# Refining a minibinder against a bacterial sulfur relay protein

The starting design was a 64-residue minibinder, modelled with two helices and their adjoining loops lying against a bacterial sulfur relay protein of the TusE/DsrC/DsvC family. All structures and outcomes described here were computed, not measured in a laboratory.

Target sequence: MYDIECNGRKLARDKEGFLLSPDDWNDEVAEIIAADEGYDDFNEEKREIVKFMRNYYLKFHAFPILDAVCRYTGQERKCLEKEFINPMKAWKIAGLPKPDGIEFVTLDGEHYLMNECC

Starting design: SLARRVAARQSRFLRGLSYAEARERLREVLVFYGFYNPNEPDEAYDEDEVTDAELDALVDALFQ

Computed backbone of the complex, before any changes:
Amino acid sequence: MYDIECNGRKLARDKEGFLLSPDDWNDEVAEIIAADEGYDDFNEEKREIVKFMRNYYLKFHAFPILDAVCRYTGQERKCLEKEFINPMKAWKIAGLPKPDGIEFVTLDGEHYLMNECC
Amino acid sequence: SLARRVAARQSRFLRGLSYAEARERLREVLVFYGFYNPNEPDEAYDEDEVTDAELDALVDALFQ
Repeated sequence: MYDIECNGRKLARDKEGFLLSPDDWNDEVAEIIAADEGYDDFNEEKREIVKFMRNYYLKFHAFPILDAVCRYTGQERKCLEKEFINPMKAWKIAGLPKPDGIEFVTLDGEHYLMNECC
Repeated sequence: SLARRVAARQSRFLRGLSYAEARERLREVLVFYGFYNPNEPDEAYDEDEVTDAELDALVDALFQ
């Protein structure tokens, strides 16, 4: 059972936790997904990153340059690592479909590197 | 620079467009990140910002 519930509505997710209907997303849905991913404090820094990633994807249908997201939001370089550890979790919280050809890999569970196919 | 990294990431999405179309799409992406200010096209206040001339250079490189 991968669905989440927001204000009495069921929102479908795939088995990896990606929202199946990106248009169902709002701030409350983001907070619920963030808690499910282990972030009980969905603070303003996390919100700014998530909102930029979502707005960028909806306009350009692409994964943004993460250091550029950090600069835009006024945050330190590697802000995705600092706020989320695994940047894919930010993408998931943004309610976006699983990106093709992109993964984040780690050897120690603390530092994630982007691996992009082609 | 970040602007150069952004342009490189865009290259496969701009393939097949005219020069003018590719320039406009890259300009829109750079505006979105805050790397290009359409109200001050000749100004760049740090290493991550680009002028019109630098935007032209980025697009020229994609058409090489």

On the binder's second helix, F32 and Y33 rested against a largely aromatic target patch that included F52, Y56 and F60. From the first helix, R9 reached the backbone of target F63 and formed a salt bridge with target E116. In the binder's loops, R5 paired with target D67, while D46, D48 and E49 gathered around target R71. Each candidate was made from, and compared with, the best design so far, called the working design.

## 1. A3P

The swap A3P, in the binder's N-terminal loop, was predicted to strengthen binding and entered the working design. Neither alanine nor proline kept up any contact with the target, so the contacts did not explain the gain. Proline restricts backbone motion and may have steadied the loop.

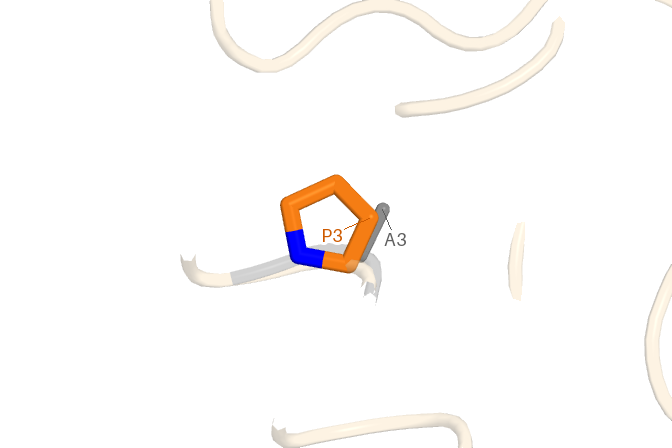
Binder swap A3P, with the old side chain gray and the new one orange; target residues, otherwise blue, are too distant to be drawn. Only one of the repeated predictions is pictured each time, with dashes for its possible hydrogen bonds; the text goes by what most predictions agree on, which may be fewer bonds.

## 2. F35L

With F35L, in the loop after the second helix, the binder was predicted to bind more tightly, and the swap was kept. Phenylalanine had lain against target A68 and R71, whereas leucine touched only R71. Binder L2 now reached target A68, and binder R9 added a hydrogen bond to the backbone of target P64. The smaller side chain may have let the N-terminal region settle closer.

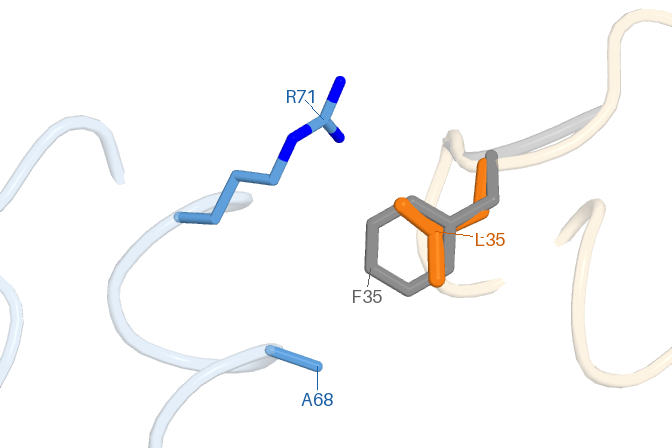
Binder swap F35L beside target A68 and R71.

## 3. R12V

R12V, in the first helix, was predicted to weaken binding greatly and was discarded. Arginine had rested against target C118, but valine made no lasting contact. Binder V29 and F32 also lost some packing. Valine's short reach and its poor fit to helical backbones could both have contributed.

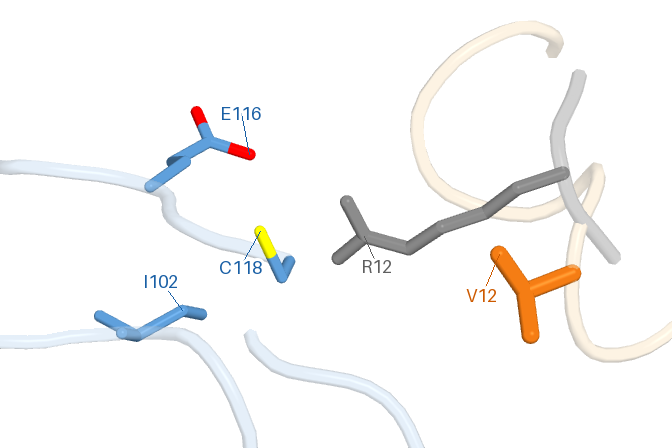
Binder swap R12V with target I102, E116 and C118.

## 4. R9Q

The candidate carrying R9Q, also in the first helix, was predicted to bind more weakly, so arginine stayed. Glutamine still touched target I65 and the F63 backbone, and it gained a hydrogen bond to target Y56. However, the bond to the target's P64 backbone and the salt bridge with its E116 disappeared. A shorter, neutral side chain apparently could not span both the backbone and the acid.

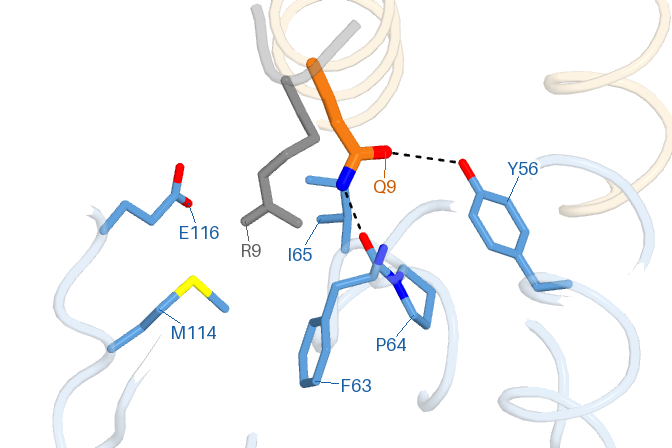
Binder swap R9Q among target Y56, F63, P64, I65, M114 and E116.

## 5. G34E

G34E, just past the second helix, left predicted binding about the same and was not adopted. Glycine's backbone had hydrogen-bonded to target R71, while glutamate only grazed target R71 and Y72. New contacts elsewhere, including a hydrogen bond from binder Q10 to the backbone of target F60, may have offset the loss.

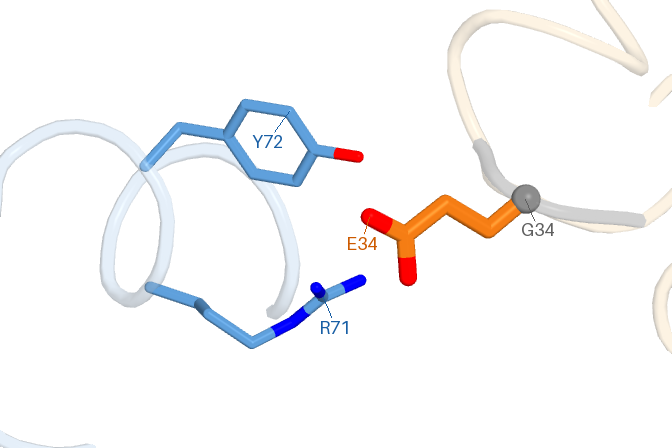
Binder swap G34E near target R71 and Y72, with the old binder laid onto the new pose.

## 6. R9Q/F32Y/E49T

The combination R9Q/F32Y/E49T was far inferior by the score and was dropped. Binder Q9 again lacked the salt bridge to target E116. Tyrosine at position 32 covered the same target residues as phenylalanine, and loop position 49 only brushed target R71 before and after. R9Q had been unfavorable alone and probably contributed, but the contacts did not explain the larger setback.

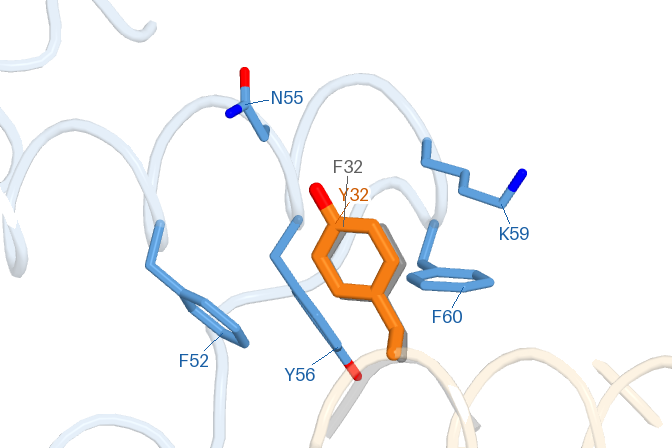
Binder swap F32Y against target F52, N55, Y56, K59 and F60.

## 7. F13V/E28D/L35E

F13V/E28D/L35E, spanning both helices and the following loop, was predicted to bind much more weakly and was rejected. Binder position 13 moved its contact from target A62 to H61, while position 28 remained at the fringe of target F60. Glutamate at 35 gave up leucine's packing on target R71 without forming a salt bridge. Lost hydrophobic contact was a plausible cause, although no swap was tested alone.

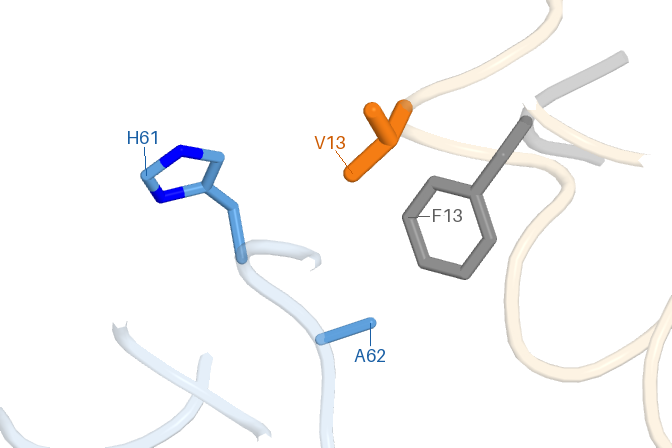
Binder swap F13V beside target H61 and A62.

## 8. Y33D

Predicted binding weakened sharply with Y33D in the second helix, and tyrosine was retained. Its ring had nestled among target F52, Y56, P64 and A68, with a hydrogen bond to the I65 backbone. Aspartate hydrogen-bonded to target Y56 and touched I65, but the ring's packing vanished and the binder shifted. A small, charged group probably suited this nonpolar pocket poorly, because burying a charge strips it of favorable contacts with water.

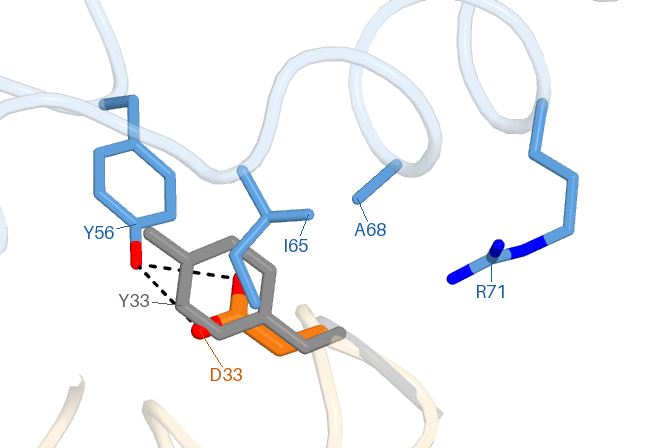
Binder swap Y33D with target Y56, I65, A68 and R71, the old binder superimposed on the new pose.

## 9. R5K

R5K, in the N-terminal loop, made little difference to predicted binding, and the working design stood. Lysine preserved the salt bridge with target D67 and the contact with target I65, though it no longer packed against D67. One long, positive side chain seemed able to stand in for the other here.

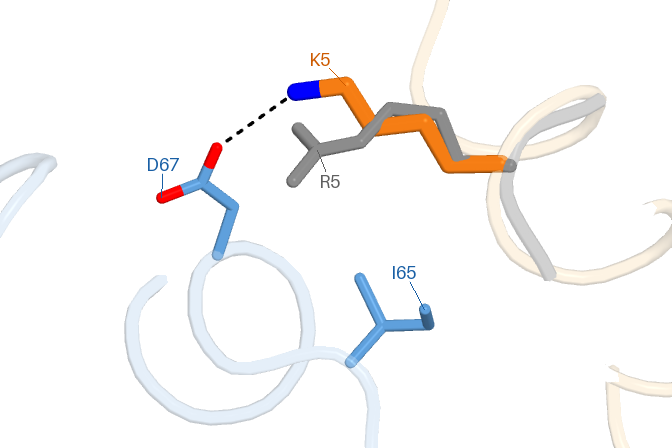
Binder swap R5K next to target I65 and D67.

## 10. F32T/Y33I/G34Q

Together, F32T/Y33I/G34Q at the end of the second helix were predicted to weaken binding severely, and none was kept. Of phenylalanine's broad footprint, threonine retained only target F60. Isoleucine still met target F52, Y56 and A68 but lost P64 and the bond to the I65 backbone. Glutamine added contact with target Y72. Removing both rings likely left too little surface against the aromatic patch.

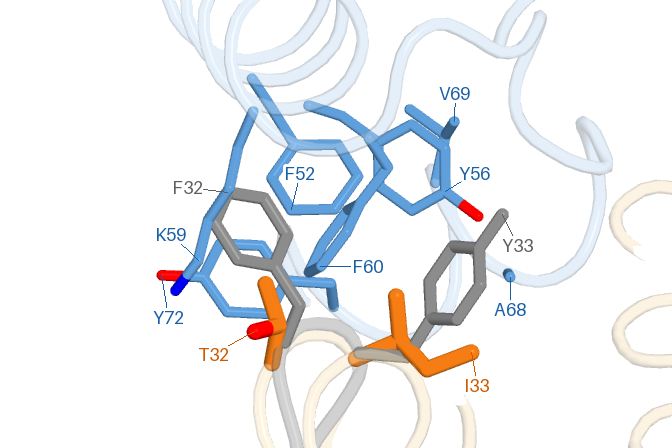
Binder swaps Y33I and F32T among target F52, Y56, K59, F60, A68, V69 and Y72.

## 11. R5L/R9M/F32M

R5L/R9M/F32M was inferior by the score and was set aside. Binder L5 and M9 still lay against target I65, but the salt bridges to target D67 and E116 were gone, as were R9's hydrogen bonds to the target backbone. Binder M32 kept phenylalanine's partners except target N55. The lost polar contacts offered a likely explanation, though the swaps' effects could not be separated.

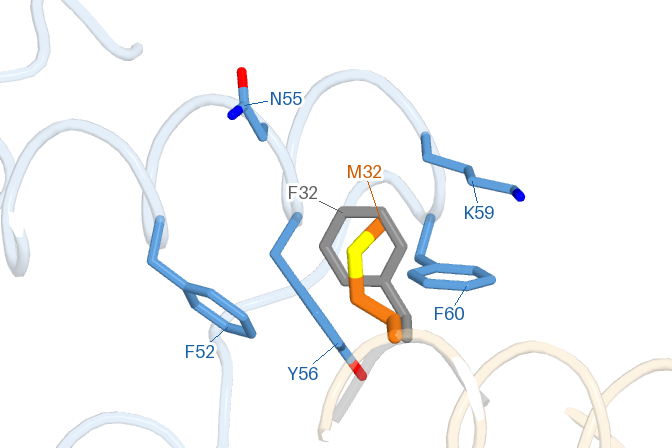
Binder swap F32M facing target F52, N55, Y56, K59 and F60.

## 12. E49M

The loop swap E49M was predicted to bind about as well as the working design and was not carried forward. Both side chains merely skimmed target R71. The salt bridge that binder E49 made in the starting design had already lapsed, so there was probably little to lose.

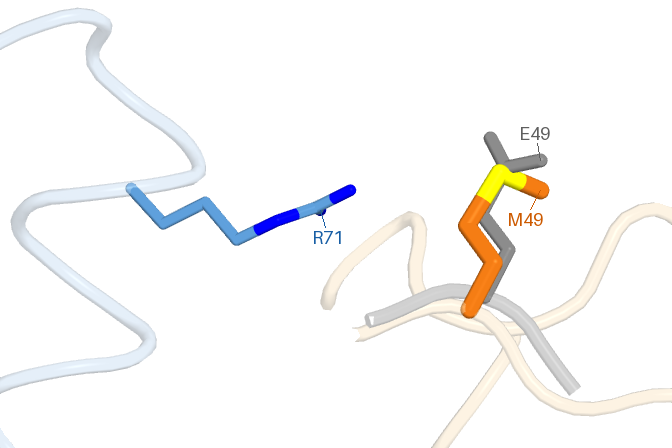
Binder swap E49M near target R71.

## 13. R5Y/A7T/D48E

The loop swaps R5Y/A7T/D48E were superior by the score, and this candidate became the working design. Binder Y5 gave up the salt bridge to target D67, T7 made only glancing contacts, and E48 leaned on target R71 without aspartate's salt bridge.

The new interactions arose in the first helix. The backbone of binder A8 hydrogen-bonded to target E116, and binder R9 engaged target D100, while binder L2 let go of target D67, A68 and R71. This rearrangement may have produced the gain, which could not be assigned to any one swap.

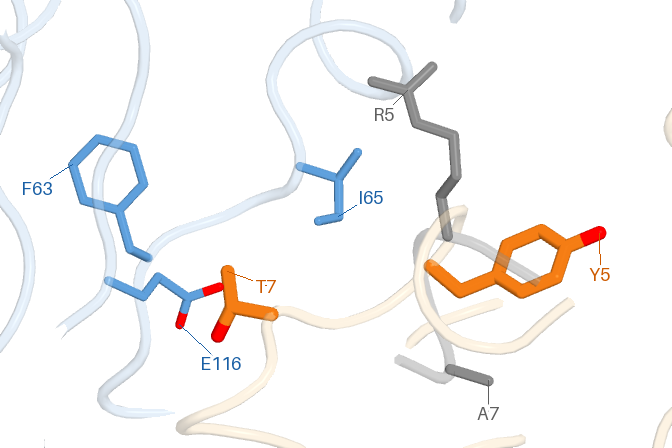
Binder swaps R5Y and A7T with target F63, I65 and E116, the old binder laid onto the new pose.

## 14. T7A/R9N/Q10E

With T7A/R9N/Q10E, around the start of the first helix, the binder was predicted to bind far more weakly, and the swaps were discarded. Binder R9 had formed a salt bridge with target D100 and hydrogen bonds to the target backbone at D100 and C118. Asparagine simply rested on target I65. Binder E10 kept the hydrogen bond to target Y56 but lost A62, and binder A7 made no persistent contact. Dismantling the arginine's network probably accounted for part of the decline.

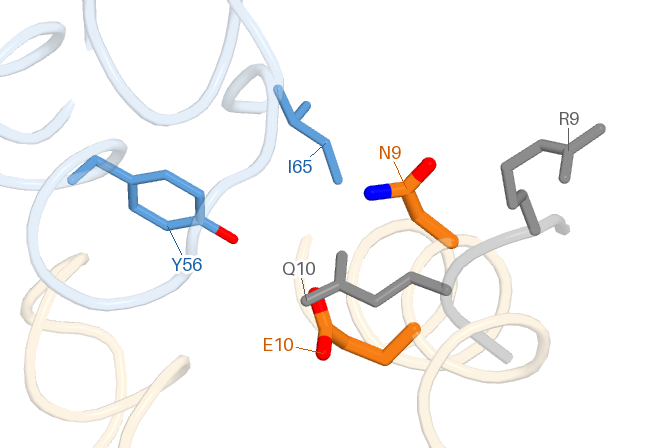
Binder swaps R9N and Q10E near target Y56 and I65, with the old binder superimposed on the new pose.

## 15. Y33M

Y33M left predicted binding essentially unchanged, so tyrosine remained. Methionine lost target P64 and the hydrogen bond to the I65 backbone, but still fitted against target F52, Y56 and A68. Set beside Y33D, this suggested that nonpolar bulk mattered more than the ring itself. New salt bridges from binder E48 and E49 to target R71 may also have compensated.

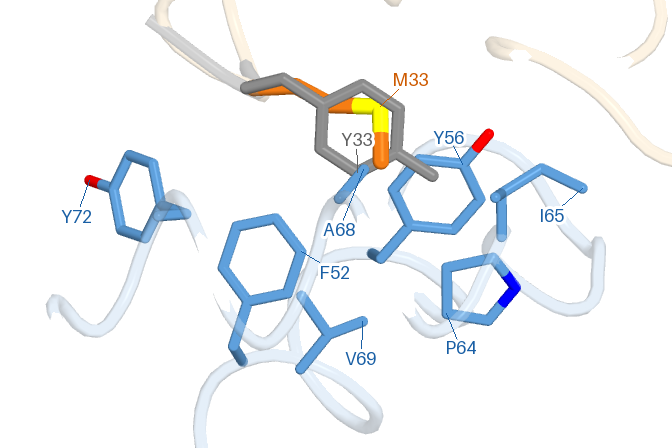
Binder swap Y33M among target F52, Y56, P64, I65, A68, V69 and Y72.

## 16. Y5R/R9F/Y33L

Y5R/R9F/Y33L was predicted to weaken binding greatly and was rejected. The binder changed pose, and its restored R5 paired again with target D67. Binder F9 traded arginine's polar network for packing on target F63, I65, M114 and E116. Binder L33 touched the same residues as the tolerated methionine. That made R9F a reasonable suspect, although leucine's branched shape or the reversal at position 5 could also have mattered.

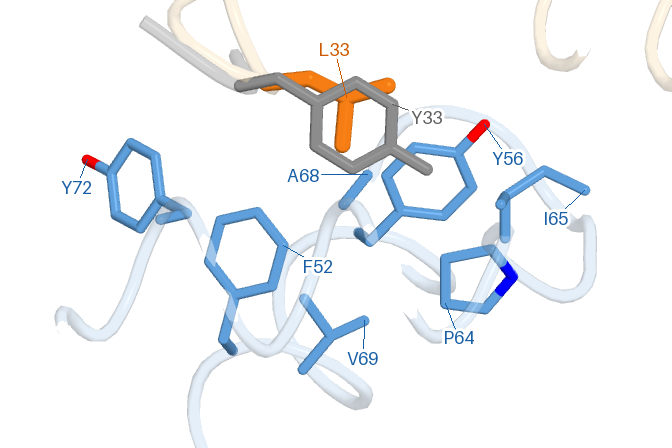
Binder swap Y33L with target F52, Y56, P64, I65, A68, V69 and Y72.

## The final design and what the target favors

The best design was candidate 13, which carried A3P/R5Y/A7T/F35L/D48E. It was far superior to the starting design by the score, and its interface was predicted with confidence.

Final design: SLPRYVTARQSRFLRGLSYAEARERLREVLVFYGLYNPNEPDEAYDEEEVTDAELDALVDALFQ

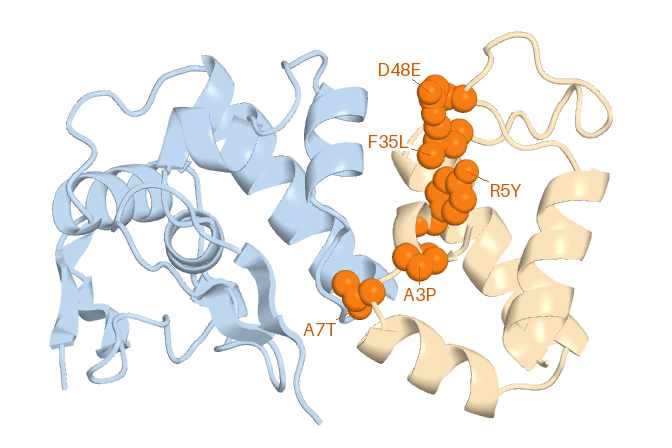
The final complex, with the target pale blue, the binder pale orange and the side chains that differ from the start shown as orange spheres.

The predictions favored large, mostly nonpolar side chains against the target's F52, Y56 and F60. Binder F32 and Y33 supplied these, flanked by R25, E28 and V29. Methionine was tolerated at position 33. Every candidate that replaced F32 fared worse, although each carried other swaps too.

Along the binder's first helix, the predictions favored arginine at positions 9 and 12, near the target's D100 and its E116 to C118 segment. Binder Q10 added a hydrogen bond to target Y56. Around target R71, leucine was preferred to phenylalanine at binder position 35, and acidic D46 provided a salt bridge.

All the retained swaps lay in the binder's loops, which appeared to offer the most room for adjustment. The changes to avoid, according to the predictions, were replacing R9 or R12 with a neutral residue, placing a small acid at position 33, and shrinking both aromatic residues at 32 and 33 together.